Mutations in a nanobody against an Oceanospirillum WGR domain protein

The target is a WGR domain-containing protein from Oceanospirillum.

Target sequence: MIVRWQNEHDYCLVHIHQDMFGDWLLTKAWGQIGTQFGGLTHSLMESYDEAVTLMESIGTVQESRGMKRILQLDDQEKAADLFSDLIKSGEIQPS

Starting nanobody, numbered sequentially: EVQLLESGGGEVQPGGSLRLSCAASGFTFRYTILSWYRQAPGKQREWVSTIVTPYLIFYAESVKGRFTISRDNAKNTLYLQMSSLRAEDTAVYYCAKHGGEIGFNFDSNVDYWGQGTLVTVKP

A model of the two together, with the target as the first chain:
């Protein structure tokens, strides 16, 4: 699953995936659009449901800051491909 | 106690290859964000590469296409495969363990450093 929030200035991206060991992982990336400022965290989740709960909590905070959800992709294989493409294109890192 | 032990440094001809290793212990290796840094004589330490997952990897522009970071979670070992080496790659290379959050400037939140391994690319 990938979800992206943004406004005119900022973005936040969350990727939830299962690794080859069966562990659920949540990667959060955020930054300022058009700059190199931003960061990421990478966290082990106890379950998919815990990861989704954290993602929804992140989303509530982003939306309270005036950011809008502009992307959601739930298909795990398509989400992994899109996340890799966003990294390579610099969509996570402002150019 | 956290330990990071680099190896694989040495002398190499321009255009040559080396593989650096970083043996790690004292933390949960497979979920930890890990990086390579380097410091040339008389220069500030610079970021080289960061691995978050096998599919989320970052490189400094100066090494893109020549260096490959990887990790073997069964061996608790981080690698840096270096190829097409140049004189400007001469430096002490450091393995680094990050804490929680990293910035995209890649100079923040290093918890622990290795002692370094010297790579010398002959003129």
């Amino acid at each position: 699953m990938i979800v992206r929030w943004q406004n005119e200035h900022d973005y936040c991206l969350v990727h939830i995936h299962q690794d080859m060991f069966g562990d659920w992982l949540l990667t959060k990336a955020w930054g300022q659009i058009g700059t190199q400022f931003g960061g990421l965290t990478h966290s082990l989740m106890e379950s998919y449901d815990e990861a989704v709960t954290l993602m929804e909590s992140i989303g509530t905070v982003q939306e309270s800051r005036g950011m809008k959800r502009i992307l959601q992709l739930d298909d795990q294989e398509k989400a992994a491909d899109l996340f890799s493409d966003l990294i390579k294109s610099g969509e996570i890192q402002p150019s | 106690e956290v330990q990071l032990l680099e190896s694989g440094g040495g002398e190499v001809q321009p255009g040559g290859s080396l593989r650096l290793s970083c043996a790690a212990s004292g933390f949960t290796f497979r979920y930890t964000i890990l990086s390579w840094y380097r410091q040339a004589p008389g220069k500030q330490r610079e970021w080289v590469s960061t691995i978050v997952t096998p599919y989320l990897i970052f490189y400094a522009e100066s090494v893109k296409g020549r260096f490959t970071i990887s990790r073997d979670n069964a061996k608790n070992t981080l690698y840096l495969q270096m190829s097409s080496l140049r004189a400007e790659d001469t430096a002490v290379y450091y393995c680094a363990k990050h804490g929680g959050e990293i910035g995209f400037n890649f100079d923040s939140n290093v918890d622990y450093w290795g002692q370094g391994t010297l790579v010398t690319v002959k003129p």

All structures, and the binding outcomes drawn from them, are computed rather than measured.

The first design carries Y55→H/L56→Y in CDR2. In the parent, meaning the best design so far, Y55 grazes target S84 and L56 rests on the target's helical F83 and I87. Compared with the parent, the design shows a large loss of predicted affinity. No reliable binding mode emerges, possibly because tyrosine crowds the helix. The parent stays, as it does whenever a design fails to improve on it.

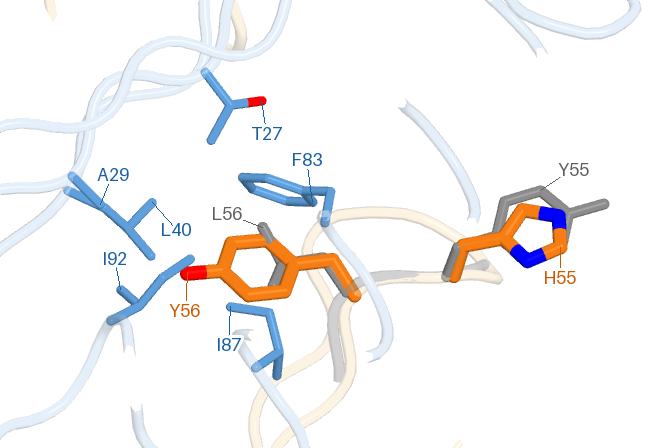
Y55→H/L56→Y overlaid on the parent's pose near target L40, F83 and I87, with old side chains gray, new ones orange and target residues blue. Dashes in these pictures mark polar contacts in a single prediction; a bond that most other predictions lack is treated as absent in the text.

In CDR3, G103→L/F104→M replaces a glycine skimming target G38 and G39 and a phenylalanine covering target G38 to L40, I92 and Q93. For binding, the pair is predicted to be detrimental. L103 reaches target W30, and M104 keeps a backbone hydrogen bond to target G38, but losing the ring's broad packing may outweigh the gains.

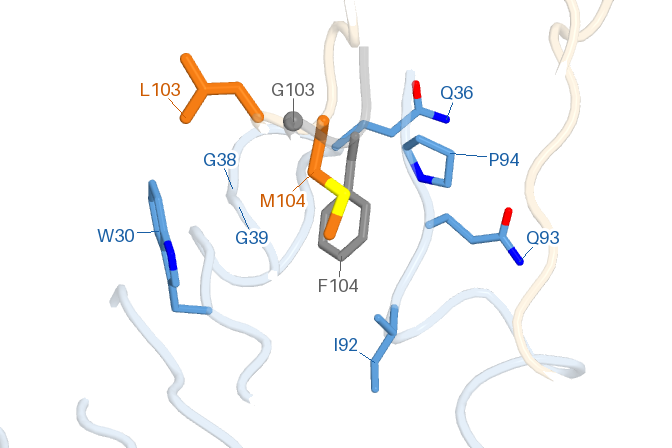
G103→L/F104→M beside target W30, G38, I92 and P94.

Y31→H/G100→T changes a CDR1 tyrosine touching target D23, L25 and L44 and a CDR3 glycine near target L40 and T41. The result is a predicted gain for binding, and this becomes the parent. H31 keeps the tyrosine's contacts and adds a hydrogen bond to target D19, while T100 pairs its backbone with target H42. Threonine favors extended conformations, which may align CDR3 with the target strand.

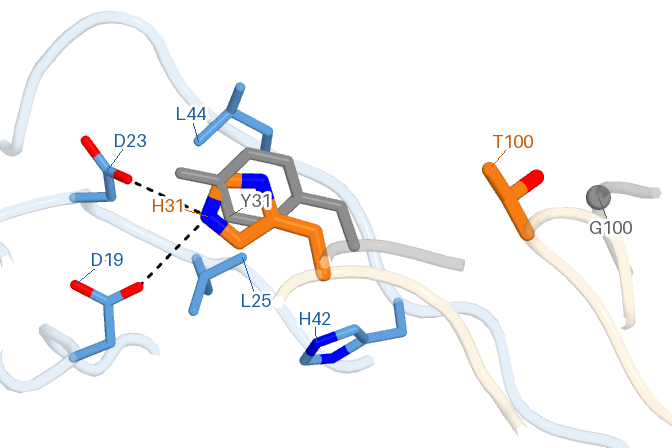
Y31→H/G100→T with target D19, D23, L25, H42 and L44.

Y55→T/F106→I alters a tyrosine now making a backbone hydrogen bond with target S84 and a CDR3 ring lying on target P94. Modelled affinity falls relative to the parent. T55 finds no lasting partner and I106 only brushes target S95, suggesting that the smaller side chains lack reach.

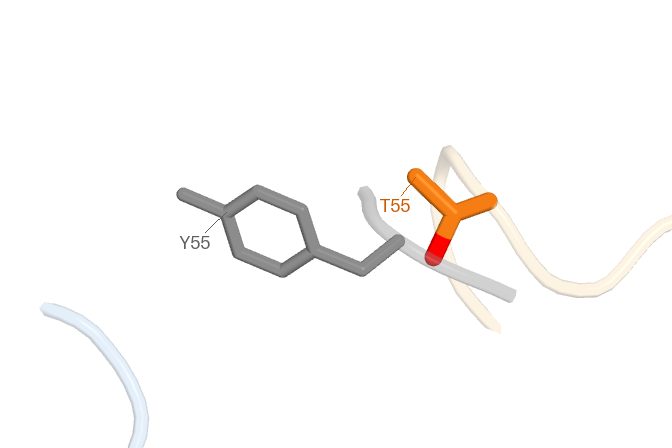
Y55→T, with no target residue close enough to draw.

R30→L/F58→L replaces a CDR1 arginine salt-bridged to target D19 and D23 and a CDR2 ring against target I87. The computed effect on binding is detrimental. L30 retains the arginine's contact with target F21, and L58 shifts to target I92. Leaving the two aspartates without their positive partner is a likely cost.

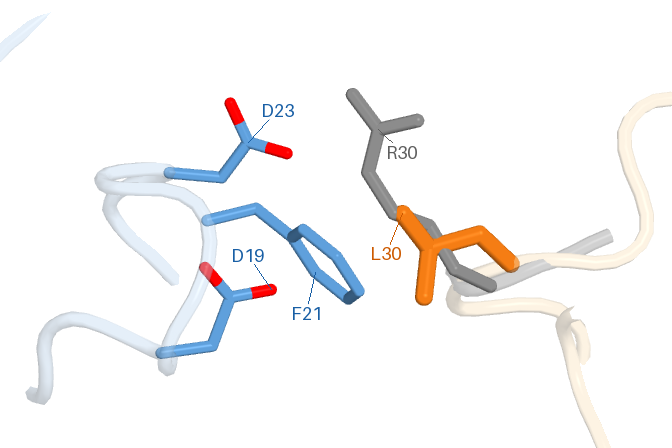
R30→L near target D19, F21 and D23.

T100→H/F104→Y changes two residues whose backbones pair with target H42 and G38, respectively. This is a large predicted loss for binding. The nanobody cannot be placed with confidence; extra bulk at either position might disturb the strand pairing.

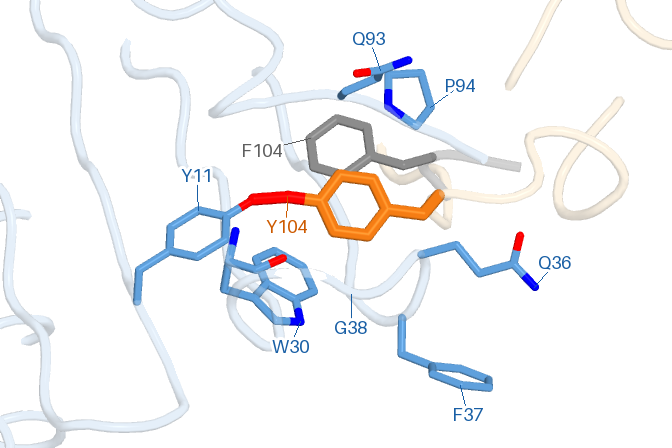
F104→Y among target Y11, W30, G38 and Q93.

T32→S/D107→T involves CDR1 and CDR3 residues with no persistent target contact. Against the parent, the design shows essentially no change in predicted affinity and is not kept. Neither replacement engages the target, consistent with both positions lying outside the interface.

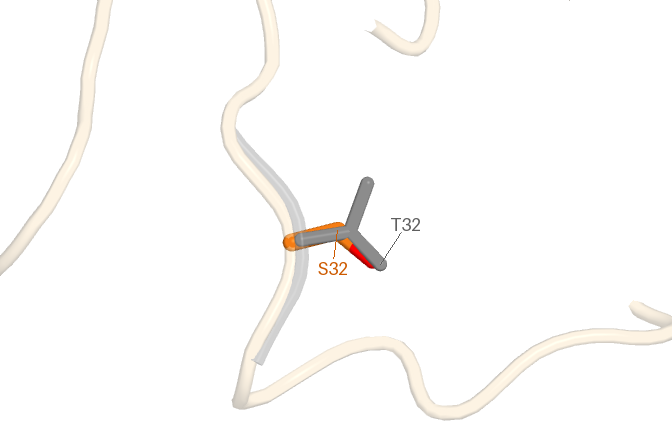
T32→S, with no target residue near enough to show.

E101→V/F104→V replaces CDR3 side chains lying against target T41 and G38 to L40, respectively. For binding, the pair is expected to be strongly detrimental. No dependable complex results. Valine probably cannot cover the flat glycine surface as a ring does, though removing the glutamate may also matter.

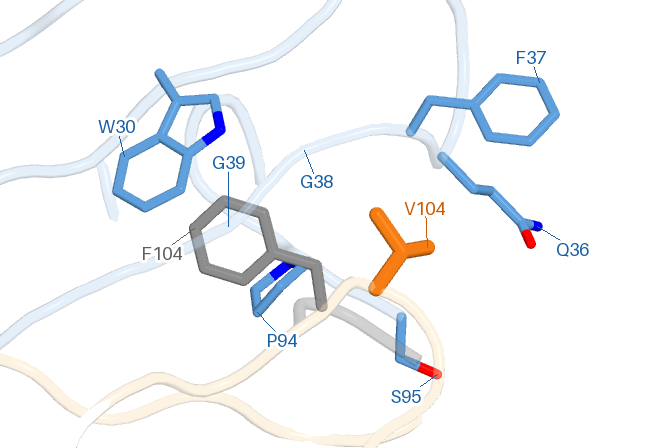
F104→V near target W30, G38, G39 and P94.

L56→I/G103→R changes the leucine on target F83 and I87 and the glycine beside target G38 and G39. It is a modelled gain for binding and becomes the parent. I56 spans target T27 and F83, while R103 lies against target W30. Arginine stacks well on tryptophan, but either mutation could supply the benefit.

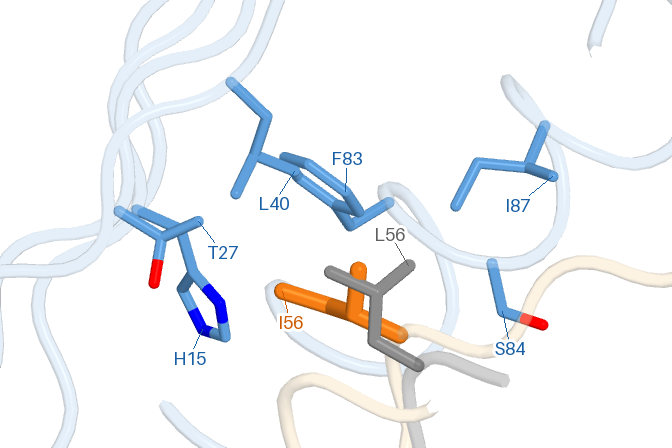
L56→I among target T27, L40, F83 and I87.

I56→L/T100→G reverts the isoleucine touching target T27 and F83 and the threonine paired with target H42. Predicted affinity drops below the parent's. L56 returns to the helix, and G100 loses the backbone bond. Glycine is chemically able to make that bond, so its flexibility may be responsible.

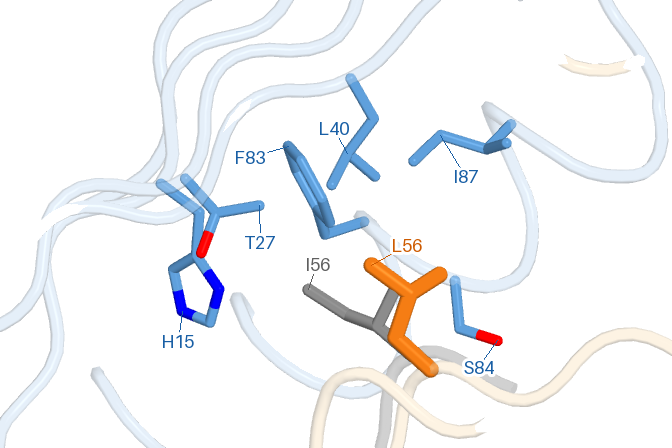
I56→L with target T27, F83, S84 and I87.

H31→G/V52→D replaces the histidine contacting target D23, L25 and L44 and a CDR2 valine against target L40 and H42. The predicted effect on binding is severely detrimental. No trustworthy arrangement is found, plausibly because one mutation deletes a contacting side chain while the other puts charge against a leucine.

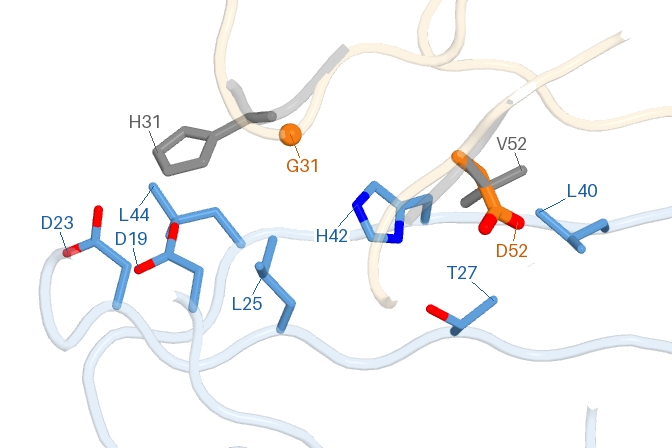
H31→G/V52→D overlaid on the parent's pose near target D23, L25, L40 and H42.

I56→L/G99→R changes the isoleucine on target T27 and F83 and a CDR3 glycine without a stable target partner. This is a large computed loss for binding, leaving the nanobody's placement uncertain. Earlier designs accommodate L56, so suspicion falls on R99, which might distort the loop.

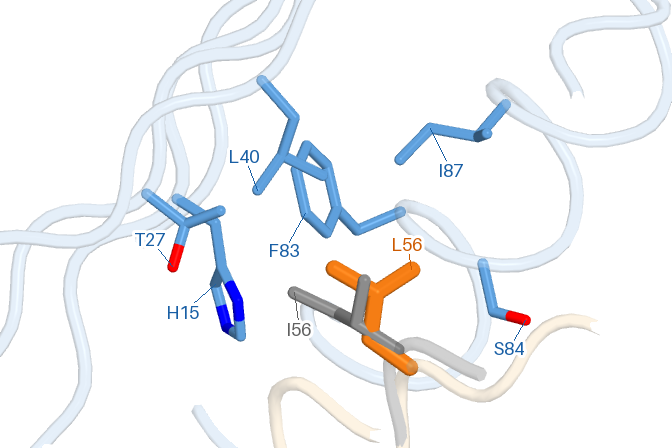
I56→L near target H15, T27, F83 and I87.

T53→I/I102→V alters a CDR2 threonine just reaching target H17 and H42 and a CDR3 isoleucine that meets target L40 through packing and backbone pairing. Compared with the parent, the design shows a large gain in predicted affinity and replaces it. V102 preserves both interactions, I53 settles against target H17, and nearby binder Y55 now packs against and hydrogen-bonds to target H15. Better seating of CDR2 is a plausible cause, although neither mutation is tested alone.

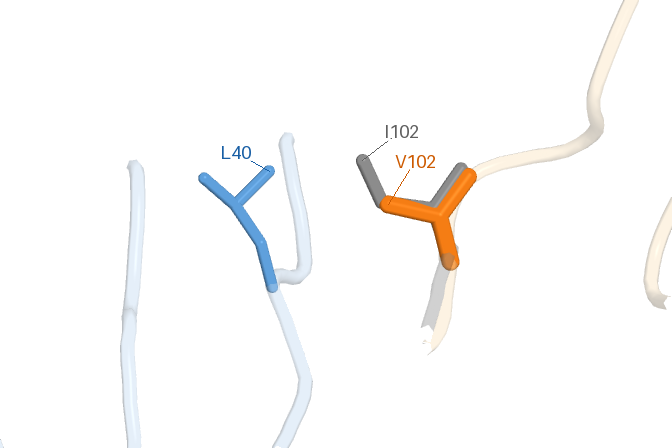
I102→V beside target L40.

I33→H/V102→M replaces a CDR1 isoleucine on target H42 and the valine on target L40. For binding, it is predicted to be strongly detrimental. H33 hydrogen-bonds to target H42 and M102 keeps the valine's contacts, but binder I53 leaves target H17 and binder Y55 loses its bond to target H15. The new side chains may displace CDR2.

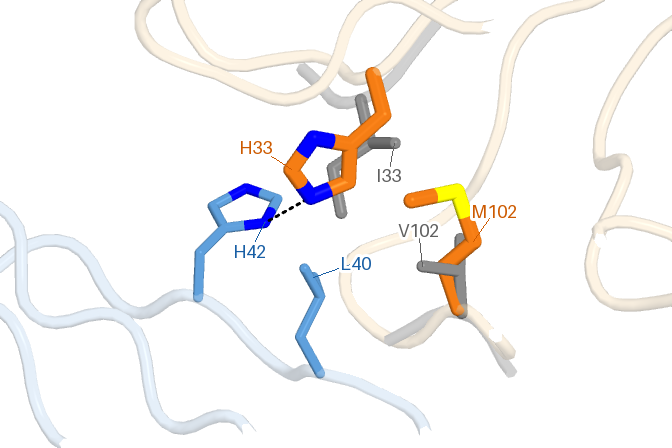
I33→H/V102→M with target L40 and H42.

H31→F/I56→T changes the histidine hydrogen-bonded to target D23 and the isoleucine now touching target T27, F83 and I87. The outcome is a large modelled loss for binding. F31 preserves the packing but not the hydrogen bond, and T56 loses target T27. Each site probably receives a less suitable polarity.

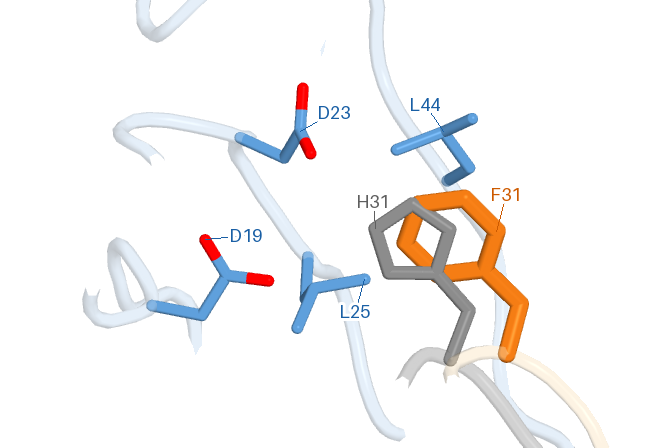
H31→F among target D19, D23, L25 and L44.

I56→M/T100→H replaces that same isoleucine and the threonine paired with target H42. Predicted affinity falls far below the parent's. M56 loses target I87, while H100 keeps the backbone bond and adds contact with target T41. These modest shifts do not explain so large a drop.

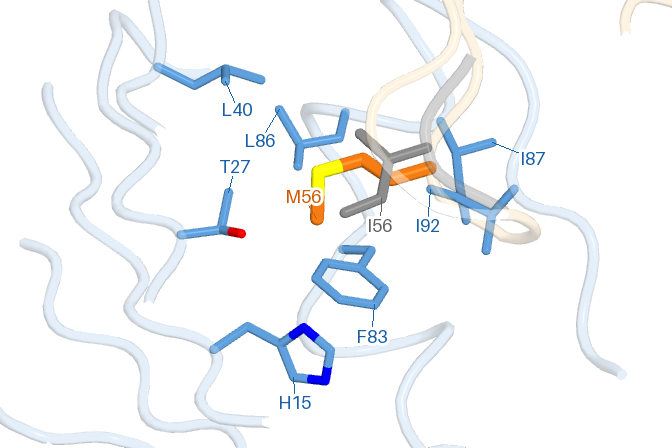
I56→M near target T27, L40, F83 and I87.

I53→H/Y55→K changes the isoleucine on target H17 and the tyrosine contacting target H15 and A80. The expected effect on binding is detrimental. H53 still meets target H17, and K55 forms a salt bridge with target D81, which perhaps fails to repay the tyrosine's lost interactions with target H15.

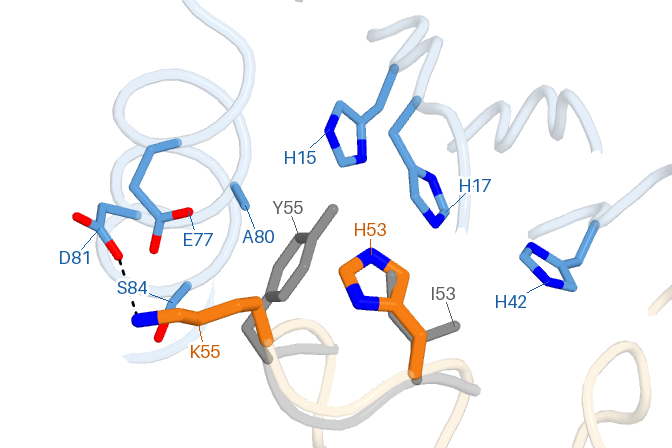
I53→H/Y55→K with target H15, H17, A80 and D81.

The best design overall carries Y31→H/T53→I/L56→I/G100→T/I102→V/G103→R and is predicted to bind far better than the start, with a confidently modelled interface.

Final sequence: EVQLLESGGGEVQPGGSLRLSCAASGFTFRHTILSWYRQAPGKQREWVSTIVIPYIIFYAESVKGRFTISRDNAKNTLYLQMSSLRAEDTAVYYCAKHGTEVRFNFDSNVDYWGQGTLVTVKP

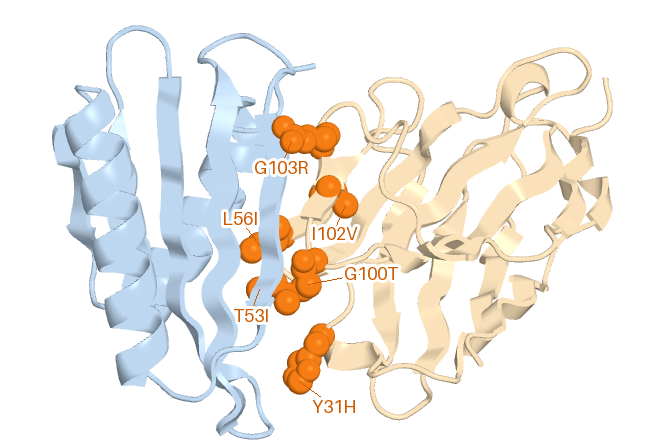
The final complex, with the target pale blue, the binder pale orange and side chains that differ from the start as orange spheres.

The predictions favor a binder whose CDR3 runs along the target strand, pairing the backbones of T100, V102 and F104 with target H42, L40 and G38. They prefer small branched side chains at binder positions 100 and 102, phenylalanine at 104, and R103 against target W30. In CDR2, they favor hydrophobic V52, I53, I56 and F58 over target H17, L40, F83 and I87, with Y55 meeting target H15. In CDR1, positively charged R30 and hydrogen-bonding H31 suit the acidic patch at target D19 and D23.

Because mutations come in pairs, individual preferences remain inferences. The predictions discourage replacing the binder's aromatic residues at 55 and 104, adding bulk at 99 or 100, putting polar groups at 33, 52 or 56, and removing the partners of the target's aspartates. An added hydrogen bond or salt bridge does not ensure a predicted gain when established packing is lost.